# Shaping a nanobody against a BssS family protein

The target is a BssS family protein: MSKGLHINPIAGWQFKAVEHLQLVLMEISYLSTPFQNLDEAQKAPLLGLTAQEARELSEALRRSAEHLEGLQMRSPEGPKH

The starting nanobody (VHH) is: EVQLVESGGGLVQPGGSLRLSCAASGRTFSIFMSAWYRQAPGKGRELVAGIITSGETDYADSVKGRFTISRDNAKNTLYLQMNSLRPEDTAVYYCAAKALEPDPDDPGSGSLKLYWGQGTLVTVSS

Modelled complex:
């Protein structure tokens, strides 16, 4: 039933606005093994986002990062005054 | 800017052990995908062991079971524990690391940037 969580680290990204498609193309690369292939990362499928979708994804990522940082800021060892 | 500095090399007898260290300055190893390479006299540089940001490791067949790569993020140091050393392990050992960095000239891109250390010599001889 439950599987262990498998995490592939991101090894690169490229975002390119392509006017004639009206899309931001997104290419993400990642590693599946830790070895000799630091330069041979695998690529996820090429994905397309409208400008609006790209804006929304950017905000979701920013909010997620800020949430994680906010949990750290509630640490008892020294809040800022 | 990141610098990698290896240490721990030396002369050791066959069957002995050594522990190599690679200290990073400027960034922690927790953001690196990193490896140890070695270069024997007259040979090309070859991958020995690698570790990625998630902590998974892999090894060249010739060292599997004898060498262990690890890292200590608190000390910002990558290690290679070398056991059961053989004369064919004689080489200069290099720490290498890649970290994903935004391209300062292309705001939509980020890719791996490669860092190398200076190397530390390991000699396995009677």
């Amino acid at each position: 039933m439950s599987k262990g969580l498998h995490i592939n680290p991101i090894a690169g990204w490229q975002f390119k606005a392509v006017e004639h498609l009206q899309l931001v193309l997104m290419e993400i690369s990642y590693l599946s093994t830790p070895f000799q292939n630091l330069d041979e990362a695998q690529k996820a499928p090429l994905l397309g986002l409208t400008a609006q979708e790209a804006r929304e994804l950017s905000e979701a990522l920013r909010r997620s990062a800020e949430h994680l940082e906010g949990l750290q800021m509630r640490s008892p060892e020294g809040p800022k005054h | 800017e990141v610098q990698l500095v290896e240490s721990g090399g030396g002369l050791v007898q066959p069957g002995g052990s050594l522990r190599l260290s690679c200290a990073a300055s400027g960034r922690t190893f927790s953001i690196f995908m990193s490896a140890w390479y070695r270069q024997a006299p007259g040979k090309g540089r070859e991958l020995v062991a690698g570790i990625i940001t998630s902590g998974e490791t892999d090894y060249a067949d010739s060292v599997k079971g004898r060498f262990t790569i690890s890292r200590d993020n608190a000390k910002n140091t990558l290690y290679l524990q070398m056991n059961s050393l053989r004369p064919e392990d004689t080489a200069v050992y290099y720490c290498a690391a890649k970290a994903l960095e935004p391209d300062p000239d292309d705001p939509g891109s980020g890719s791996l940037k490669l860092y190398w250390g200076q190397g530390t010599l390991v000699t396995v001889s009677s």

The site is a target strand, A11 to F15, plus loop residues P9, I10, L31 and T33 to L38. The nanobody's CDR3 pairs with the strand through backbone hydrogen bonds, while CDR2 meets target P34 and F35. Numbering is sequential along each chain.

None of these binders has been made or tested, so all structures and outcomes are predictions. Each variant is built on the best design so far, called the parent.

## L100K, G108W and S109Y

In CDR3, L100 touches target I10 and W13, G108 hydrogen-bonds to F15, and S109 grazes W13 and Q14. What does replacing all three do?

The prediction hardly moves. K100 loses target I10, while W108 rests against F15, Y109 against Q14, and binder F32 against P34. Gains and losses may cancel.

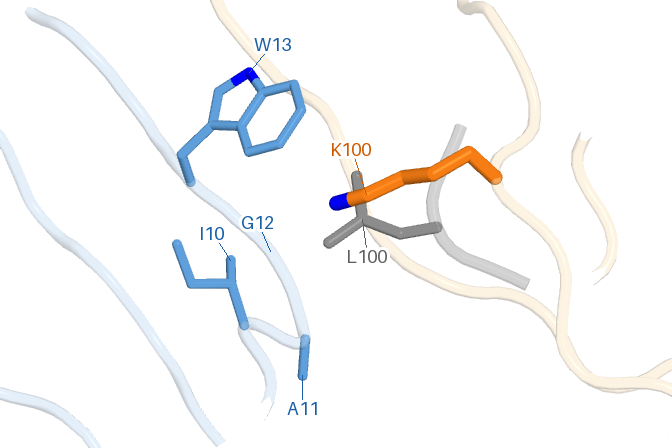
L100K beside target I10 to W13, with the old side chain gray, the new one orange and target residues blue. Here and below, any dashes link polar atoms that lie close in one sampled model; the text goes by what most predictions agree on, which may be fewer bonds.

## T57Y

T57 in CDR2 has no lasting target contact. Does tyrosine change things?

It scores level with the parent, probably because Y57 finds no partner either.

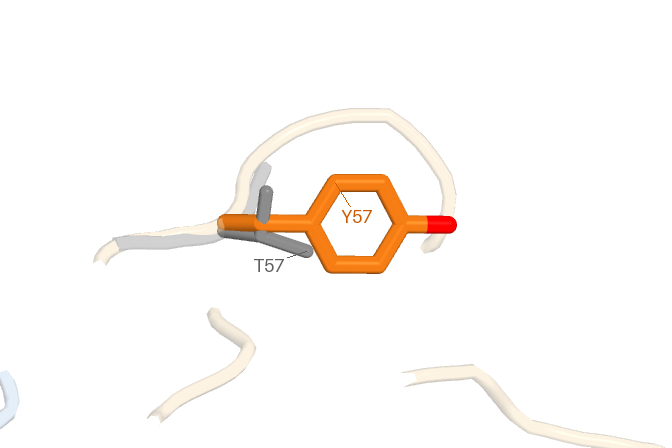
T57Y, with the old binder overlaid on the new pose and no target residue nearby.

## T53F, E56V and S109D

CDR2's T53 sits clear of the target, E56 brushes target P34, and S109 skims the strand. How do their replacements fare?

The modelled interaction is essentially unchanged. F53 reaches target I7 and P9, V56 loses touch, and D109 contacts Q14 and bonds to F15's backbone. Binder G108 trades its F15 bond for one to W13, perhaps offsetting the gains.

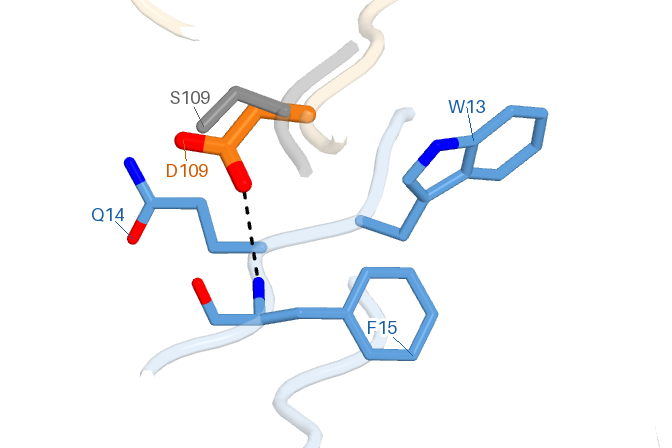
S109D beside target W13, Q14 and F15.

## L100I

Does the branching of L100 matter against target I10 and W13?

The prediction sees little difference. Isoleucine, similarly sized and hydrophobic, keeps both contacts.

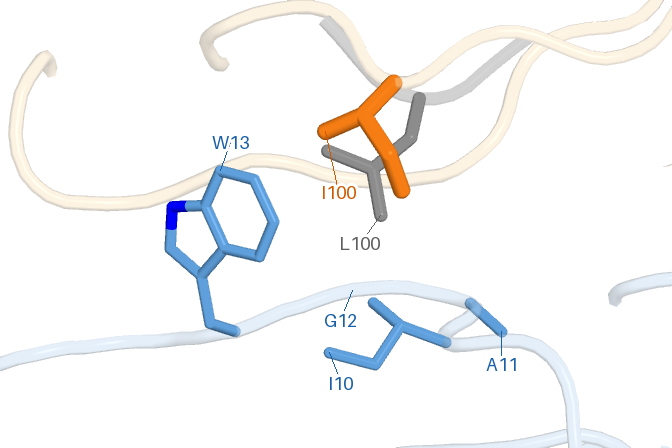
L100I beside target I10 to W13.

## G108I

G108 holds target F15 by its backbone alone. What if it becomes isoleucine?

The mutation is computed to be neutral. I108 leans on F15, but the backbone hydrogen bond disappears, plausibly an even trade.

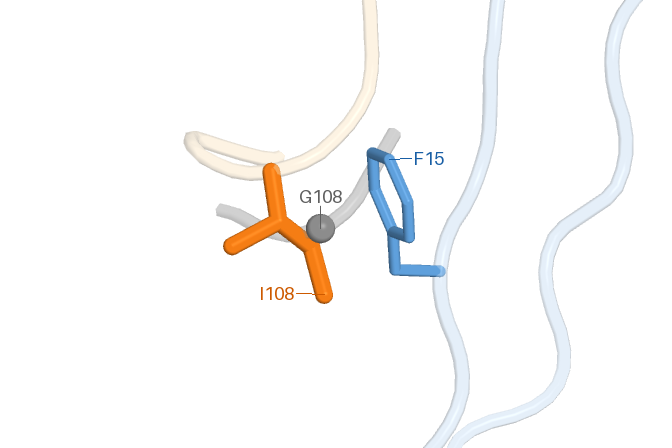
G108I beside target F15.

## M33G, S54T and E56R

M33 in CDR1 touches target L31, S54 in CDR2 is free, and E56 grazes target P34. What follows from changing them?

The variant scores about the same. G33 and R56 lack stable contacts and T54 only brushes target I7, suggesting that methionine's contact is dispensable here.

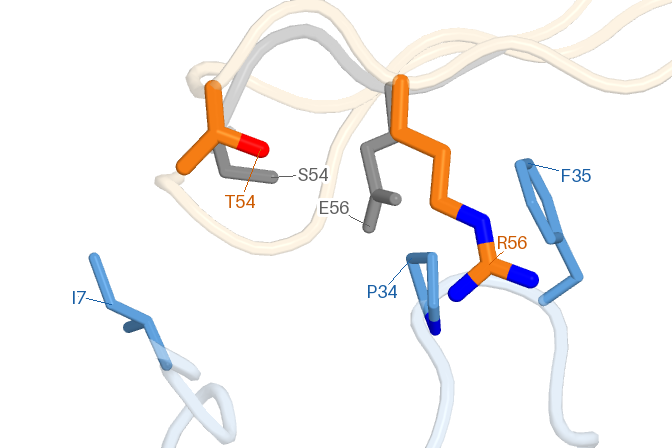
E56R and S54T near target I7, P34 and F35, with the old binder overlaid on the new pose.

## M33Y, T53V and S111T

What about tyrosine for M33, beside target L31, while also changing the unengaged T53 and CDR3's S111, which skims target A11 and G12?

The predicted result is a tie. Y33 shifts to target P34 and F35, apparently swapping one patch for another, while V53 and T111 add no contacts.

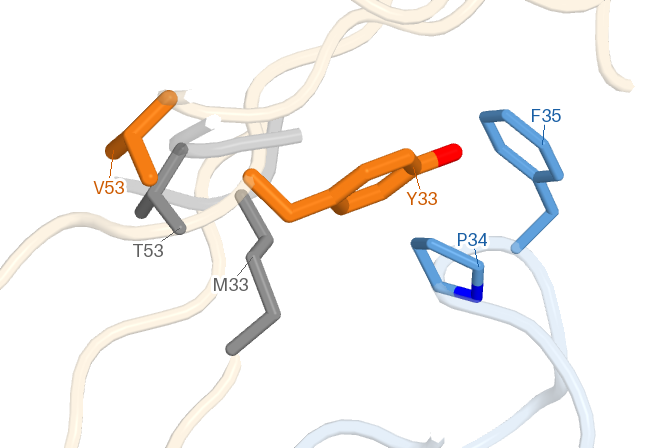
M33Y and T53V with target P34 and F35, the old binder overlaid on the new pose.

## M33G, L100Q and G110A

M33 meets target L31, L100 meets I10 and W13, and CDR3's G110 pairs with W13's backbone. Do these substitutions shift the balance?

Not appreciably, in the model. Q100 keeps target W13 and bonds to I10's backbone, and A110 adds packing against W13. G33 gives up L31, and the individual effects cannot be separated.

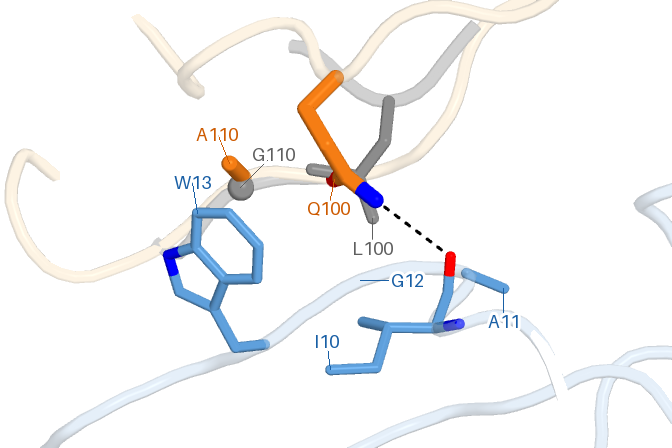
L100Q and G110A beside target I10 to W13.

## S54A

S54 has no regular partner on the target. Does its hydroxyl matter?

Removing it is computed to make little difference, so the starting design remains the parent. A54 merely grazes target I7, probably too lightly to count.

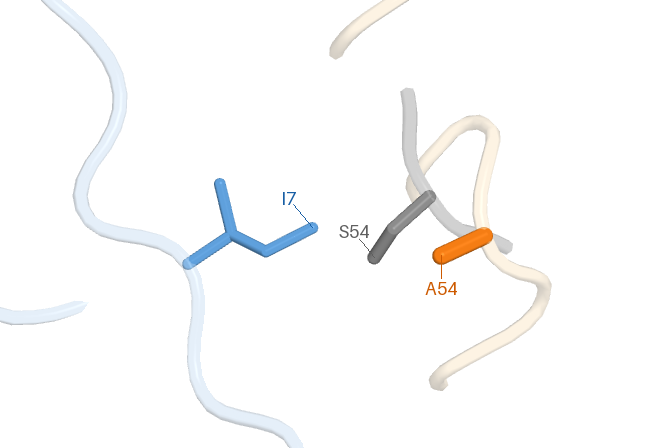
S54A near target I7, with the old binder overlaid on the new pose.

## G108F

How does phenylalanine do in place of G108, the backbone partner of target F15?

It comes out ahead in the prediction and becomes the parent. F108 presses against F15 and, unlike isoleucine, preserves the hydrogen bond. Having both likely explains the gain. Tryptophan also managed both, but its companion mutations may have masked any benefit.

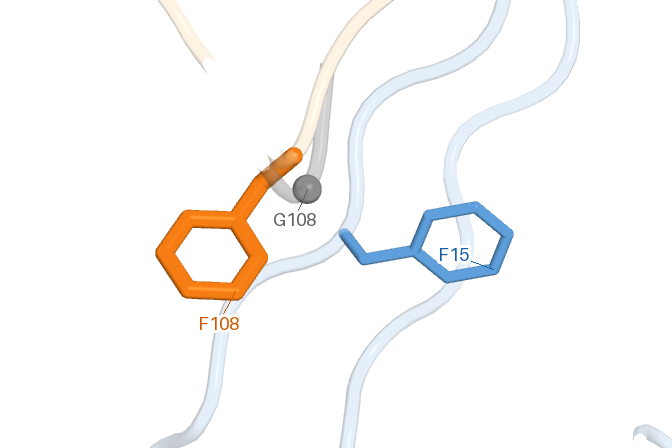
G108F beside target F15.

## S111I

S111 lies lightly against target A11 and G12. Would a larger hydrophobic residue suit it?

The modelled interaction gets weaker. I111 makes the same faint contacts and binder L100 gains target A11, so the contacts do not explain the loss.

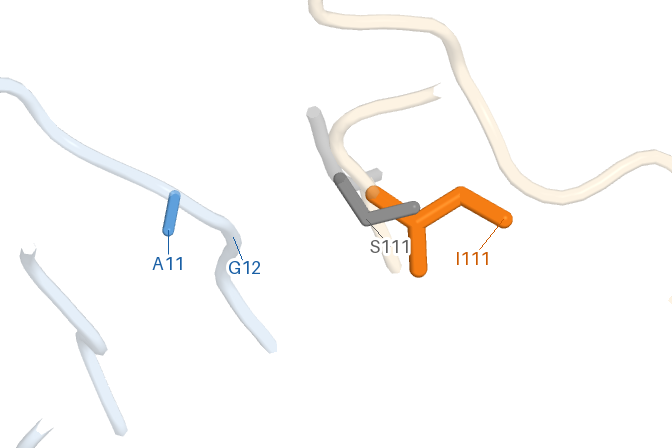
S111I beside target A11 and G12.

## F108Y

What happens when F108, lying against target F15, acquires a hydroxyl?

The variant scores alongside the parent, which keeps F108. Tyrosine retains the packing and the backbone bond, so the ring seems to be what matters.

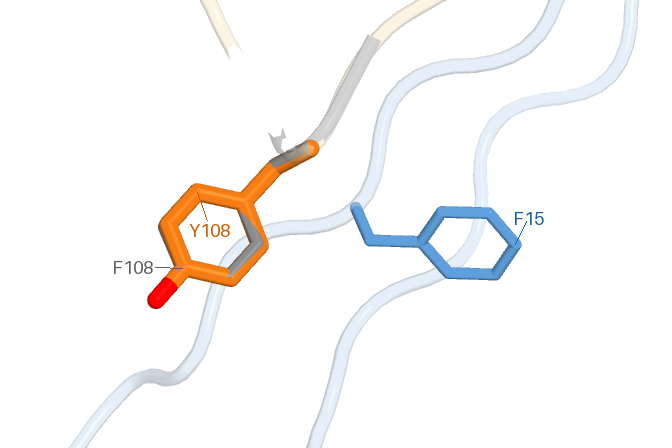
F108Y beside target F15.

## D58R, F108Y and G110A

D58 in CDR2 touches target F35, while F108 and G110 pair with target F15 and W13. What do these mutations do together?

They are computed to be favorable, and all three carry forward. R58 and Y108 keep their partners and A110 adds packing against W13, although binder M33 loses target P34 and L100 loses I10.

Arginine can lie favorably over an aromatic ring such as F35, and alanine's methyl may fill a small gap. Either could be responsible, since F108Y alone was neutral, though G110A also appeared in an earlier tie.

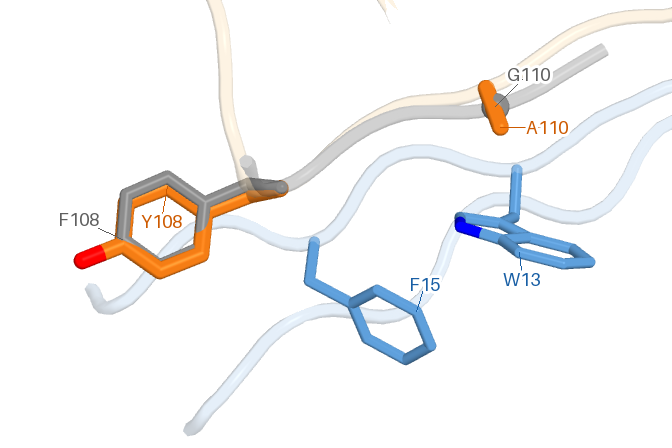
F108Y and G110A beside target W13 and F15.

## Y108H, S109F and A110M

Y108, S109 and A110 line up against target F15, Q14 and W13. What if this whole stretch changes?

The variant scores far below the parent, and the model can no longer place it reliably. Bulk at 109 and 110 may disrupt strand pairing, but there are no dependable contacts to confirm this.

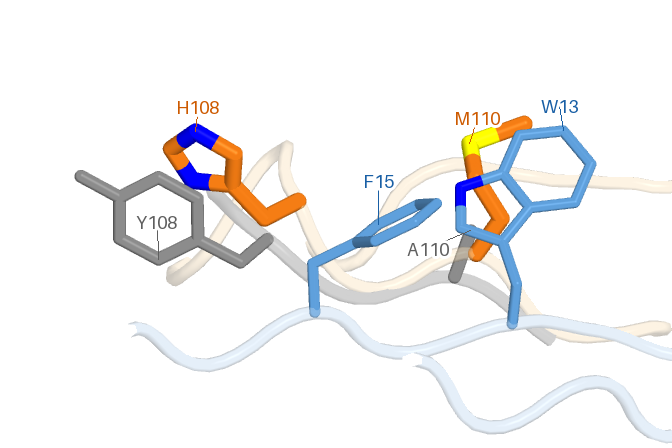
A110M and Y108H with target W13 and F15.

## F32Y, R58Y and Y108G

CDR1's F32 touches target P9 and P34, R58 touches F35, and Y108 covers F15. How does redistributing the rings work out?

It comes out behind in the prediction. Y32 and Y58 keep those partners, but G108 retains only the backbone bond. Lost F15 packing is a likely cause, given G108F, though the other mutations may contribute.

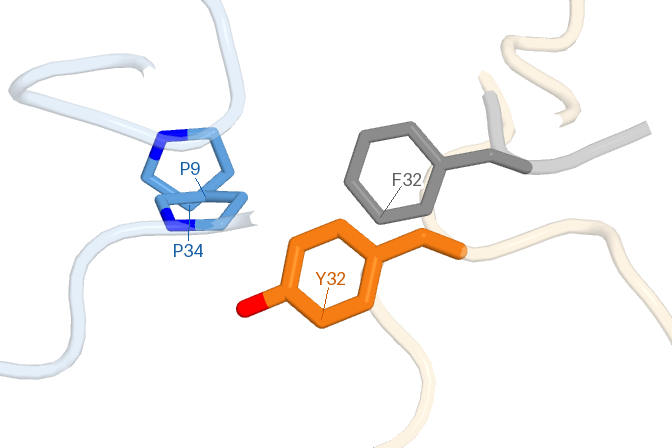
F32Y beside target P9 and P34.

## F29S, F32I and I52T

F29 in CDR1 is unengaged, F32 meets target P9 and P34, and CDR2's I52 meets P34 and F35. What do smaller side chains do?

The modelled interaction gets stronger, making this the parent. S29 stays free, I32 touches only lightly, and T52 keeps its contacts. Binder M33 regains target P34, and K98 bonds to F35's backbone. Less bulk may let this target loop settle closer, though no single mutation can be credited.

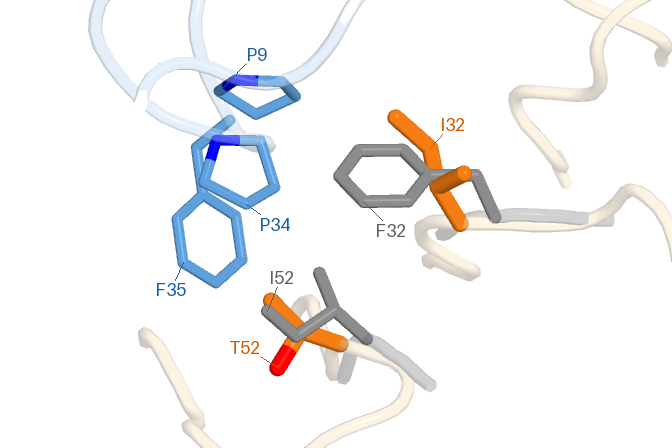
I52T and F32I beside target P9, P34 and F35.

## L100K, S109A and L114I

In CDR3, L100 rests on target W13, S109 on Q14, and L114 just reaches L38. How does this trio of mutations fare?

It is computed to be unfavorable. A109 keeps Q14 and I114 engages L38, but K100 leaves W13 for A11. That departure may be the cost, since lysine kept W13 in the earlier variant that tied.

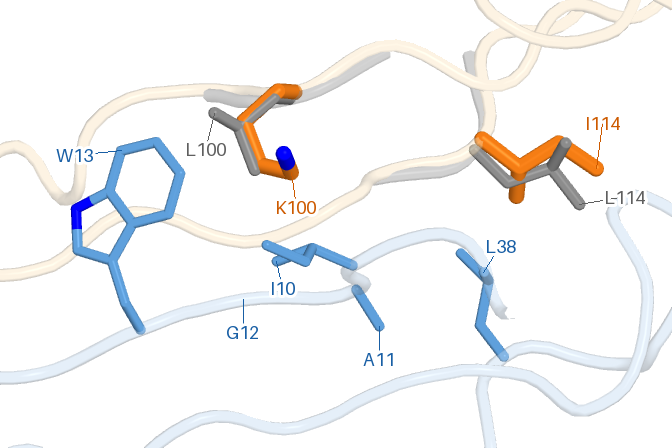
L100K and L114I with target I10 to W13 and L38.

## A110W

A110 both touches target W13 and pairs with its backbone. What does tryptophan do here?

This variant scores below the parent. W110 keeps both interactions, but binder K98 loses its bond to target F35, suggesting that the large ring nudges the binder out of position.

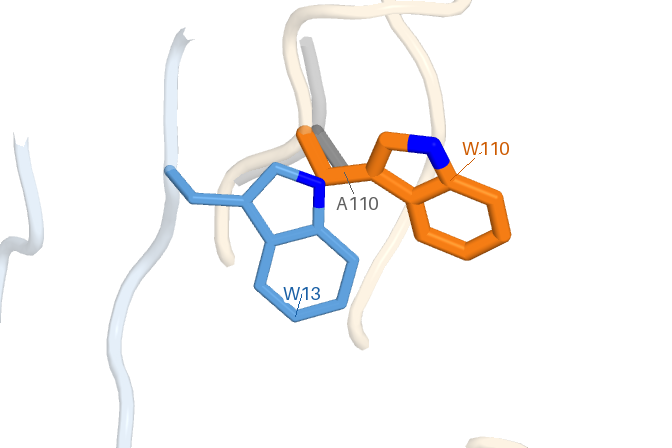
A110W beside target W13.

## The resulting design

The best design carries F29S, F32I, I52T, D58R, G108Y and G110A. It comes out far ahead of the start in the prediction, with a confidently modelled interface.

Its sequence is: EVQLVESGGGLVQPGGSLRLSCAASGRTSSIIMSAWYRQAPGKGRELVAGITTSGETRYADSVKGRFTISRDNAKNTLYLQMNSLRPEDTAVYYCAAKALEPDPDDPYSASLKLYWGQGTLVTVSS

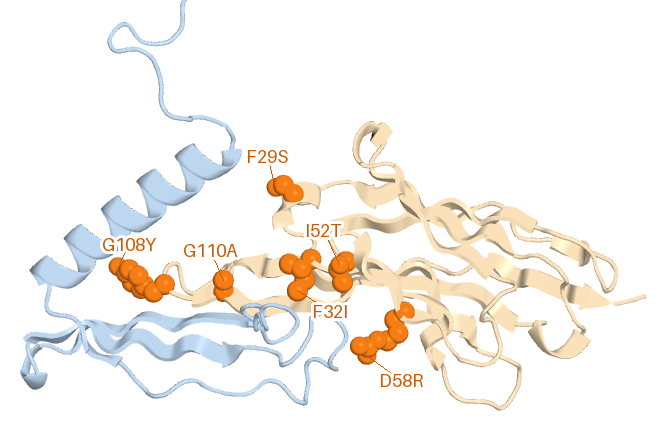
The final complex, with the target pale blue, the binder pale orange and mutated side chains as orange spheres.

## What this target wants

Along the target strand, the predictions favor backbone pairing of binder positions 108, 110 and 112 with F15, W13 and A11. They prefer phenylalanine or tyrosine at 108, a small residue such as alanine at 110, and a side chain such as leucine at 100 that stays on W13. Binder D106 and S109 engage target Q14, while L112 lies against A11, L31 and L38.

Around target P34 and F35, the favored arrangement uses binder M33, T52, E56 and R58, with modest bulk at 32 and 52. Binder K98 hydrogen-bonds to the backbone of target P34, F35 and Q36. These preferences are less certain because they come from grouped mutations.

The predictions argue against removing the ring at 108, putting bulky residues at 110, placing isoleucine at 111, or drawing position 100 away from target W13.